# Side chains at the interface: a minibinder for a bacterial heme-binding protein

Our target is a bacterial heme-binding protein.

Target sequence: MKRILFLALTLPLLLAHPAKAQLPVKKVLTLEVVKKITAAAEAEAKKRGATVVIVVLDDGGRLLLLERLDDTQVASVEVGIGKARTAAIFRRPSKVFEDQVRDGRVAALALPGATPLQGGIPIEFEGKVIGAIGVSGNTPQEDEDIAKVGAASAGVAIGQFRAK

Starting binder sequence: SDVSPEALEFIRRLVESESAKEFAAIGREALERITDPEDLRTVGQGILMLGLQFIAQGSPDLEELLAETRRRLDELDS

Every structure and binding change we discuss is a computer prediction, not an experimental observation.

## 1. Positions 8 and 16

We compare each candidate with the template, our best binder so far, initially the starting design. This one has lysine in place of Leu8, which rests against the target's Gly104, and tryptophan in place of Glu16, which grazes the target's Arg102.

Scoring the pair suggests much poorer binding. The model cannot place this binder reliably, and we cannot tell which replacement is responsible. We keep neither.

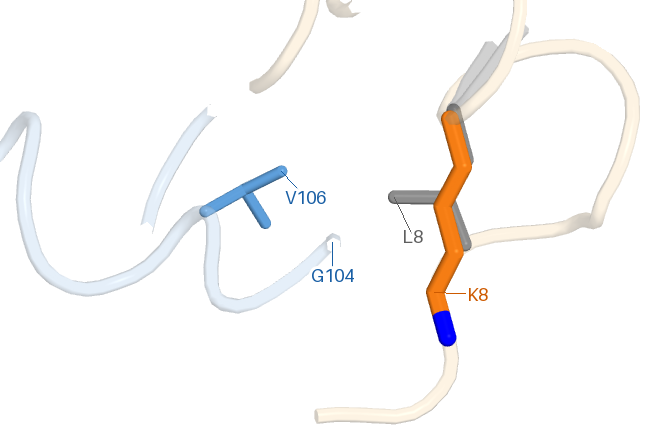
Lysine in place of Leu8 near target Gly104 and Val106, with the old side chain gray, the new one orange and target residues blue. Each close-up shows one of several predicted models, with close polar atoms joined by dashes; a bond that most other predictions lack is treated as absent in the text.

## 2. Positions 12 and 56

Now take tryptophan in place of Arg12, which brushes the target's Arg102, and glutamate in place of Ala56, which sits against the target's Gln73.

So changed, the binder is expected to bind less readily. Its position on the target becomes uncertain, and either larger side chain could be the cause. The template stays.

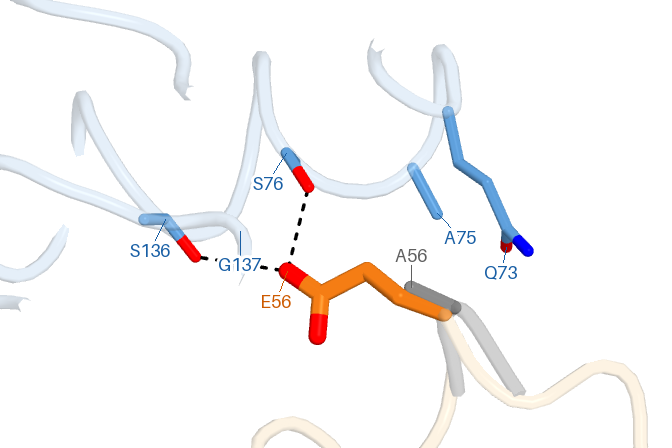
Glutamate in place of Ala56, with target Gln73, Ala75, Ser76, Ser136 and Gly137.

## 3. Position 56

Here we have just leucine in place of Ala56, the third-helix residue that meets the target's Gln73.

The predicted effect on binding is unfavorable, so we drop it. No dependable arrangement emerges, but we can infer that a spot suited to alanine's methyl group may lack room for leucine.

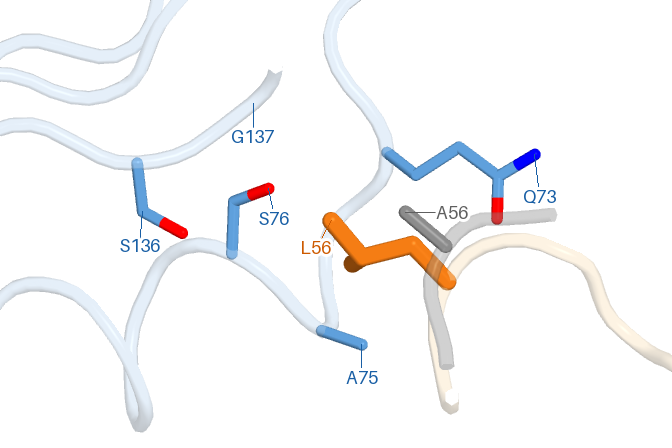
Leucine in place of Ala56, with target Gln73, Ala75, Ser76, Ser136 and Gly137.

## 4. Position 52

On the same helix, consider aspartate in place of Leu52, which lightly touches the target's Val79 and Leu117.

According to the prediction, this candidate binds far worse than the template, and we set it aside. Its new contacts are uncertain. Still, a carboxylate beside two hydrophobic side chains would probably lose water without gaining a partner.

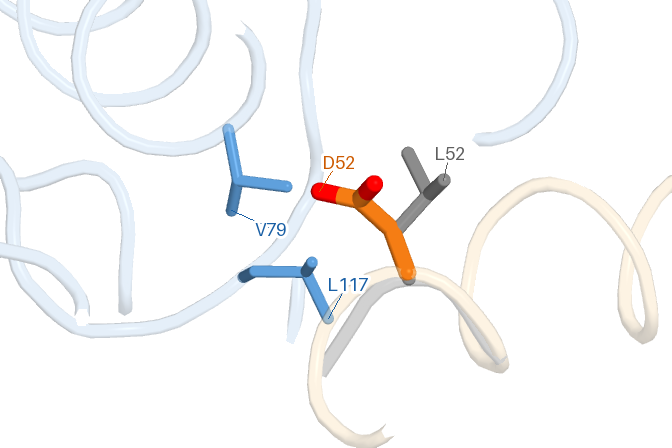
Aspartate in place of Leu52, laid onto the earlier design's pose, with target Val79 and Leu117.

## 5. Position 11

Over on the first helix, we try methionine in place of Ile11, which lies against the target's Val106.

The calculation suggests poorer binding, and isoleucine stays. The model settles on no clear complex. Both residues are hydrophobic, so shape may matter: compact, branched isoleucine could fit the valine better than a long, flexible chain.

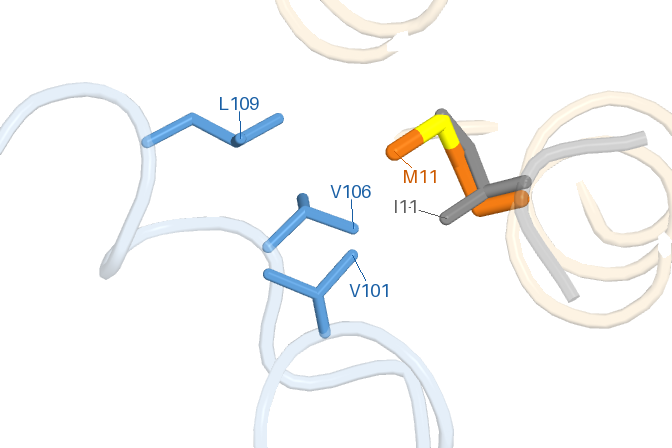
Methionine in place of Ile11, with target Val101, Val106 and Leu109.

## 6. Positions 8 and 49

This candidate combines isoleucine in place of Leu8, next to the target's Gly104, with tyrosine in place of Met49, which leans on the target's Pro116.

The binder is now predicted to bind much less readily, with no trustworthy placement. A rigid ring might fit poorly where methionine can bend, but the other replacement could matter too. Both are discarded.

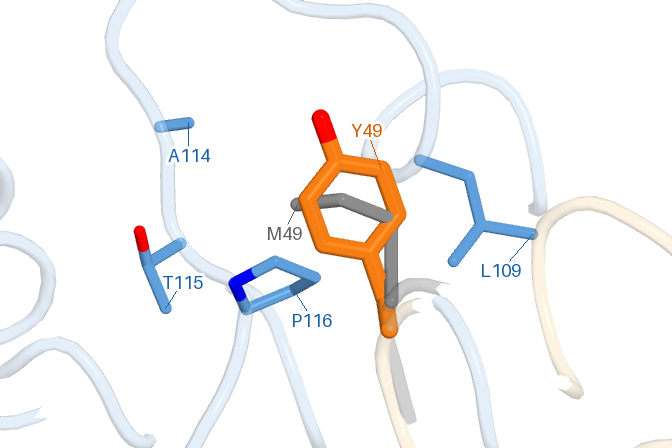
Tyrosine in place of Met49, with target Leu109, Ala114, Thr115 and Pro116.

## 7. Position 12

What about methionine in place of Arg12, whose contact with the target's Arg102 is only glancing?

The computed effect is strongly unfavorable, and we retain arginine. The model loses track of where the binder sits. So faint an original contact does not explain so large a loss.

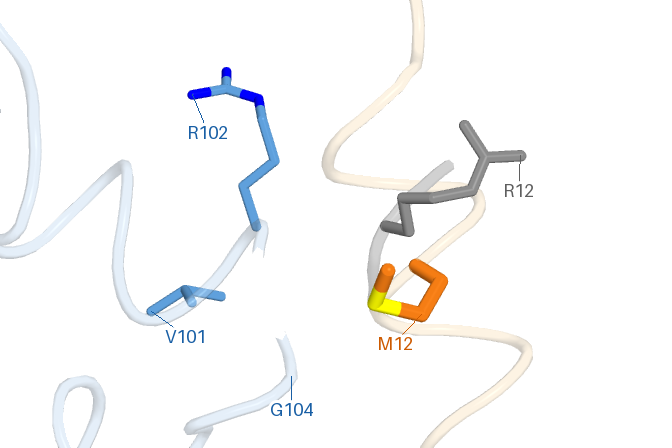
Methionine in place of Arg12, with target Val101, Arg102 and Gly104.

## 8. Positions 16 and 50

Next come arginine in place of Glu16, which skims the target's Arg102, and lysine in place of Leu50, which just reaches the target's Val101, Pro116 and Leu117.

The model has this candidate binding far worse than the template, in no reliable orientation. Arg16 might repel the target's arginine, or Lys50 might bring charge into hydrophobic surroundings; we cannot separate the two. Neither goes forward.

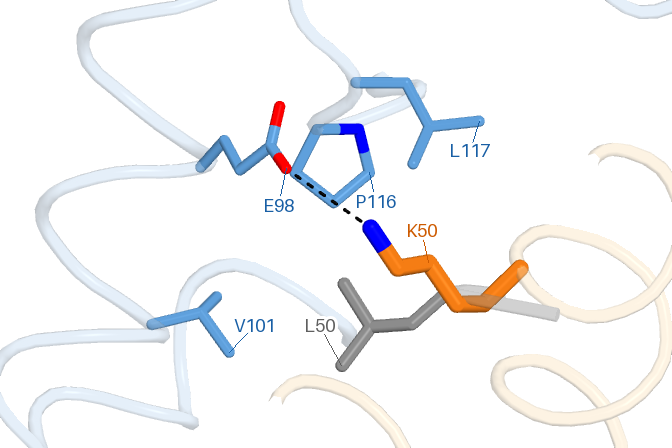
Lysine in place of Leu50, with target Glu98, Val101, Pro116 and Leu117.

## 9. Position 3

Near the binder's amino terminus, we put leucine in place of Val3, a loop residue in marginal contact with the target's Val106.

Scoring this replacement suggests poorer binding, so valine remains. The complex is too uncertain to read, and the old contact offers little explanation.

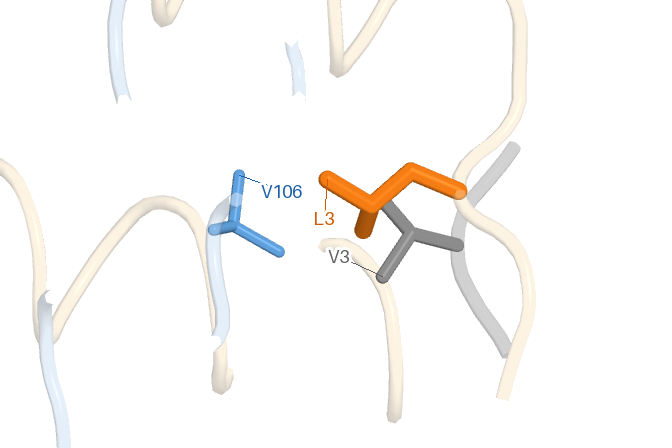
Leucine in place of Val3, with target Val106.

## 10. Position 15

Now consider aspartate in place of Val15, which nestles against the target's Val101 and Arg102.

With this change, the binder is expected to bind less readily, and the template stands. We get no credible placement. Aspartate could in principle pair with arginine, but valine's nonpolar fit probably matters more here.

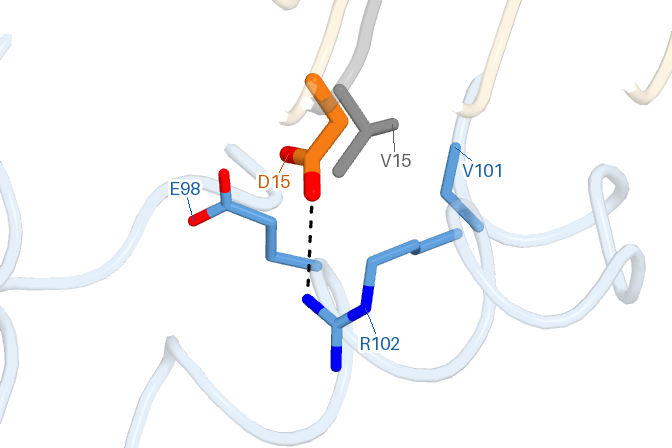
Aspartate in place of Val15, with target Glu98, Val101 and Arg102.

## 11. Positions 15 and 56

Here are tyrosine in place of Val15, beside the target's Val101 and Arg102, and histidine in place of Ala56, beside the target's Gln73.

The predicted effect is very unfavorable, and we keep neither. The binding geometry is unresolved. Crowding is plausible at either site, especially as leucine alone already hurts the prediction at position 56.

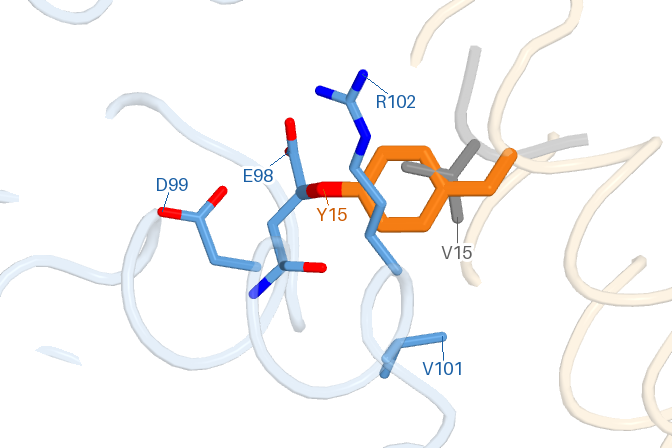
Tyrosine in place of Val15, with target Glu98, Asp99, Val101 and Arg102.

## 12. Positions 16 and 46

We turn to phenylalanine in place of Glu16, at the fringe of the target's Arg102, and arginine in place of Gly46, which grazes the target's Leu109.

By the prediction, this candidate binds far worse than the template, so we drop it. It has no well-defined seat on the target. Arginine may not fit where glycine leaves space, though losing the glutamate could also contribute.

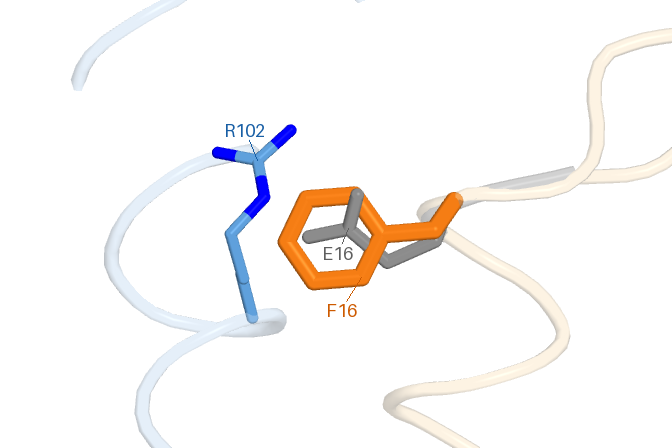
Phenylalanine in place of Glu16, laid onto the earlier design's pose, with target Arg102.

## 13. Positions 8 and 58

This candidate has lysine in place of Leu8, which touches the target's Gly104, and asparagine in place of Gly58, a loop residue with no persistent target contact.

The calculation suggests better binding, and both replacements enter the template. Lys8 still lies against Gly104, while Asn58 finds no steady partner. Elsewhere, the binder's Arg12 and Glu16 settle against the target's Arg102, and its Val15 reaches the target's Glu98.

The first helix seems to sit more snugly, but we cannot credit either replacement alone. Since our first candidate also carries Lys8, its predicted loss evidently depends on the accompanying tryptophan or on the absence of Asn58.

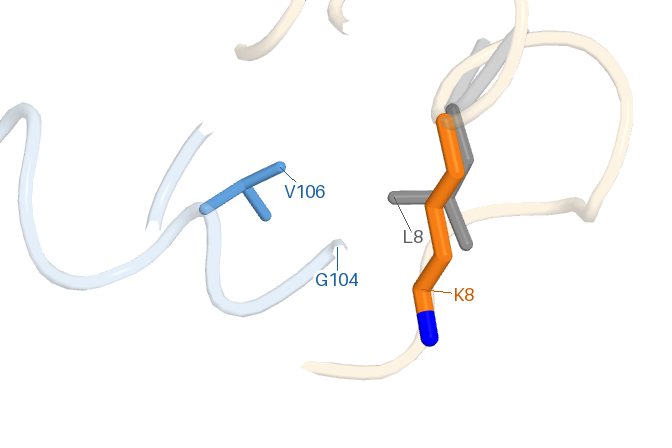
Lysine in place of Leu8, with target Gly104 and Val106.

## 14. Positions 50 and 52

On this template we try isoleucine in place of Leu50, now resting on the target's Leu109, and glutamate in place of Leu52, which brushes the target's Val79 and Leu117.

The binder is now predicted to bind less readily, so both leucines stay. Ile50 loses Leu109 and only skims the target's Val101 and Leu117; Glu52 retains just a faint touch on Val79. Thinner hydrophobic packing is a likely cause. That agrees with the aspartate result at position 52, although Ile50 may share the blame.

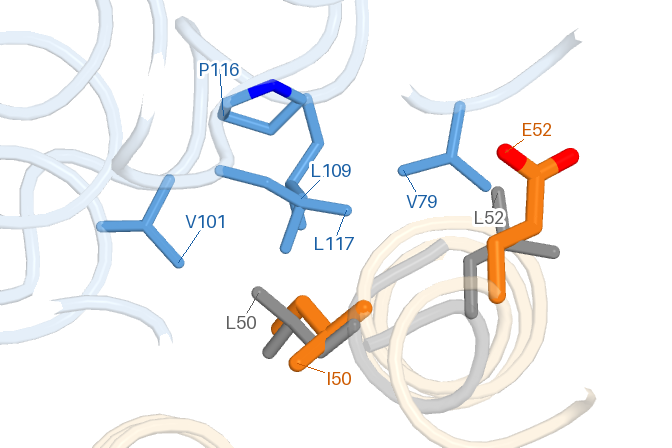
Isoleucine in place of Leu50 and glutamate in place of Leu52, with target Val79, Val101, Leu109, Pro116 and Leu117.

## 15. Position 53

Now take lysine in place of Gln53, a third-helix residue lying against the target's Leu117.

The computed effect on binding is strongly favorable, and this candidate becomes the template. Lys53 forms a salt bridge with the target's Glu98 and rests against its Pro140, while the binder's Ala56 gives up its packing against the target's Gln73. The likely reason for the gain is that lysine offers both a positive tip for the carboxylate and a nonpolar stem for the proline.

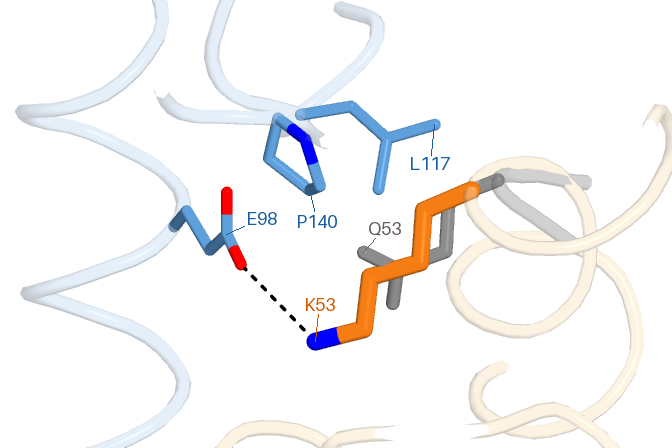
Lysine in place of Gln53, with target Glu98, Leu117 and Pro140.

## 16. Positions 16 and 65

We pair aspartate in place of Glu16, which leans on the target's Arg102, with alanine in place of Leu65, a fourth-helix residue without lasting target contact.

According to the prediction, this candidate binds about as well as the template, which we keep. Asp16 makes a salt bridge with Arg102, and Ala65 gains no contact. Perhaps the bridge merely makes up for glutamate's lost packing.

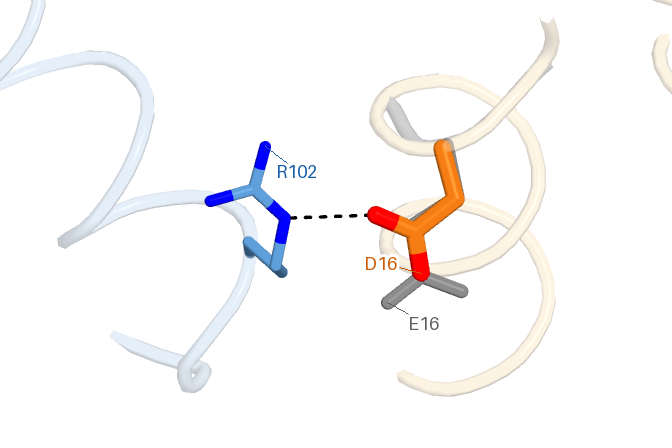
Aspartate in place of Glu16, with target Arg102.

## 17. Positions 33 and 56

Here we have lysine in place of Arg33, which has no regular target contact, and serine in place of Ala56, whose backbone hydrogen-bonds to the target's Gln73.

Scoring the pair suggests essentially unchanged binding, and neither is adopted. Lys33 finds no partner, and Ser56 only grazes the target's Gln73 and Gly137, without the hydrogen bond. Serine may be tolerated because it is small, unlike the other replacements tried there.

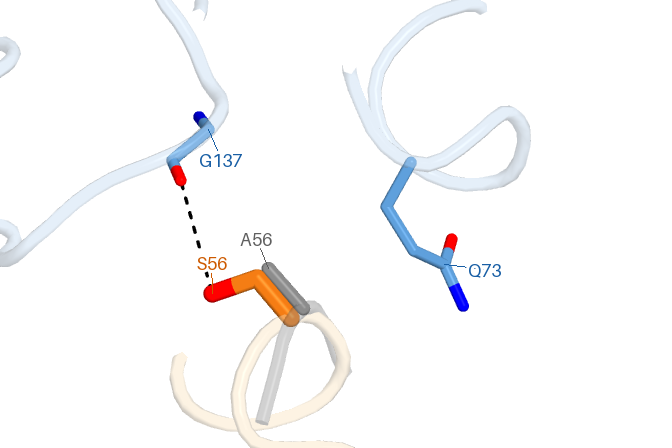
Serine in place of Ala56, with target Gln73 and Gly137.

## 18. Positions 16 and 19

Consider aspartate in place of Glu16, against the target's Arg102, together with aspartate in place of Ser19, a loop residue without consistent target contact.

The binder is expected to bind much as before, so the template is unchanged. Asp16 again bridges to Arg102, while Asp19 engages nothing steadily. Apparently, either acid serves at position 16, and a new salt bridge need not bring a gain.

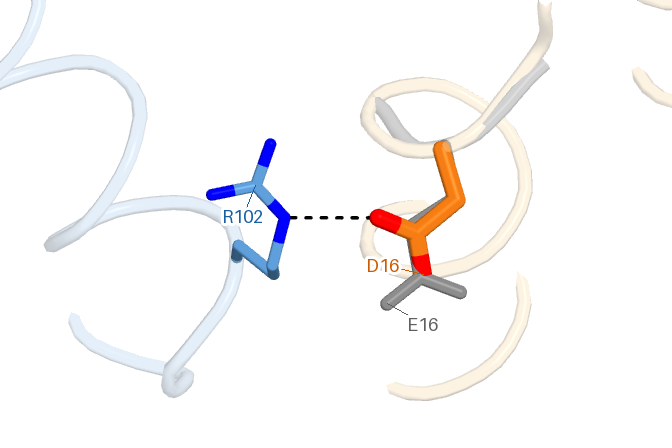
Aspartate in place of Glu16, with target Arg102.

## The overall best design

Candidate 15 is our best, predicted to bind far better than the starting design. It has lysine in place of Leu8, lysine in place of Gln53 and asparagine in place of Gly58.

Final binder sequence: SDVSPEAKEFIRRLVESESAKEFAAIGREALERITDPEDLRTVGQGILMLGLKFIAQNSPDLEELLAETRRRLDELDS

Its interface is modelled with confidence, and here Asn58 does hydrogen-bond to the target's Gln73, as do the backbones of the binder's Ile55 and Ala56.

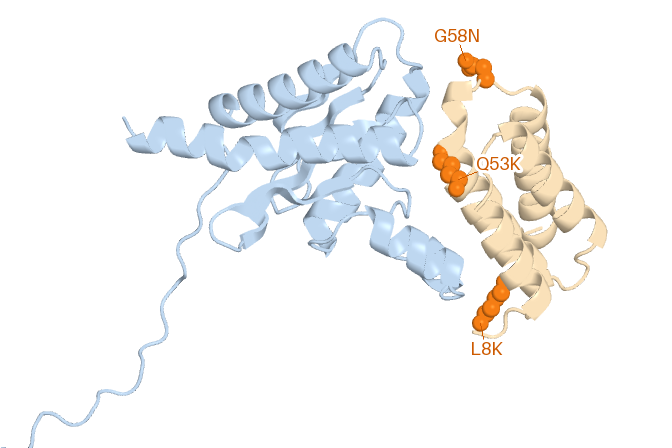
The whole final complex, with the target pale blue, the binder pale orange and side chains that differ from the start as orange spheres.

## What this target wants

The predictions favor a largely hydrophobic face built from the binder's first and third helices. On the first, branched Ile11 meets the target's Val106, and Val15 meets its Glu98, Val101 and Arg102. On the third, Thr42 also meets the target's Val106, Met49 covers its Leu109, Thr115 and Pro116, and Leu50, Leu52 and Ile55 rest on its Leu109, Val79 and Ala75, respectively.

Around that face, the clearest predicted gain comes from lysine at binder position 53, pairing with the target's Glu98. The models also favor keeping Arg12 and an acid at 16 near the target's Arg102, and a small residue at 56. Lys8 and Asn58 are supported only as a pair.

They disfavor acids at binder positions 15 and 52, methionine at 11 or 12, leucine at 3, and bulk at 56. Large replacements at 16, 46 and 49 are suspect too, though we see them only in combination. What the predictions reward is a closely fitting nonpolar surface with a positive charge placed to reach the target's Glu98.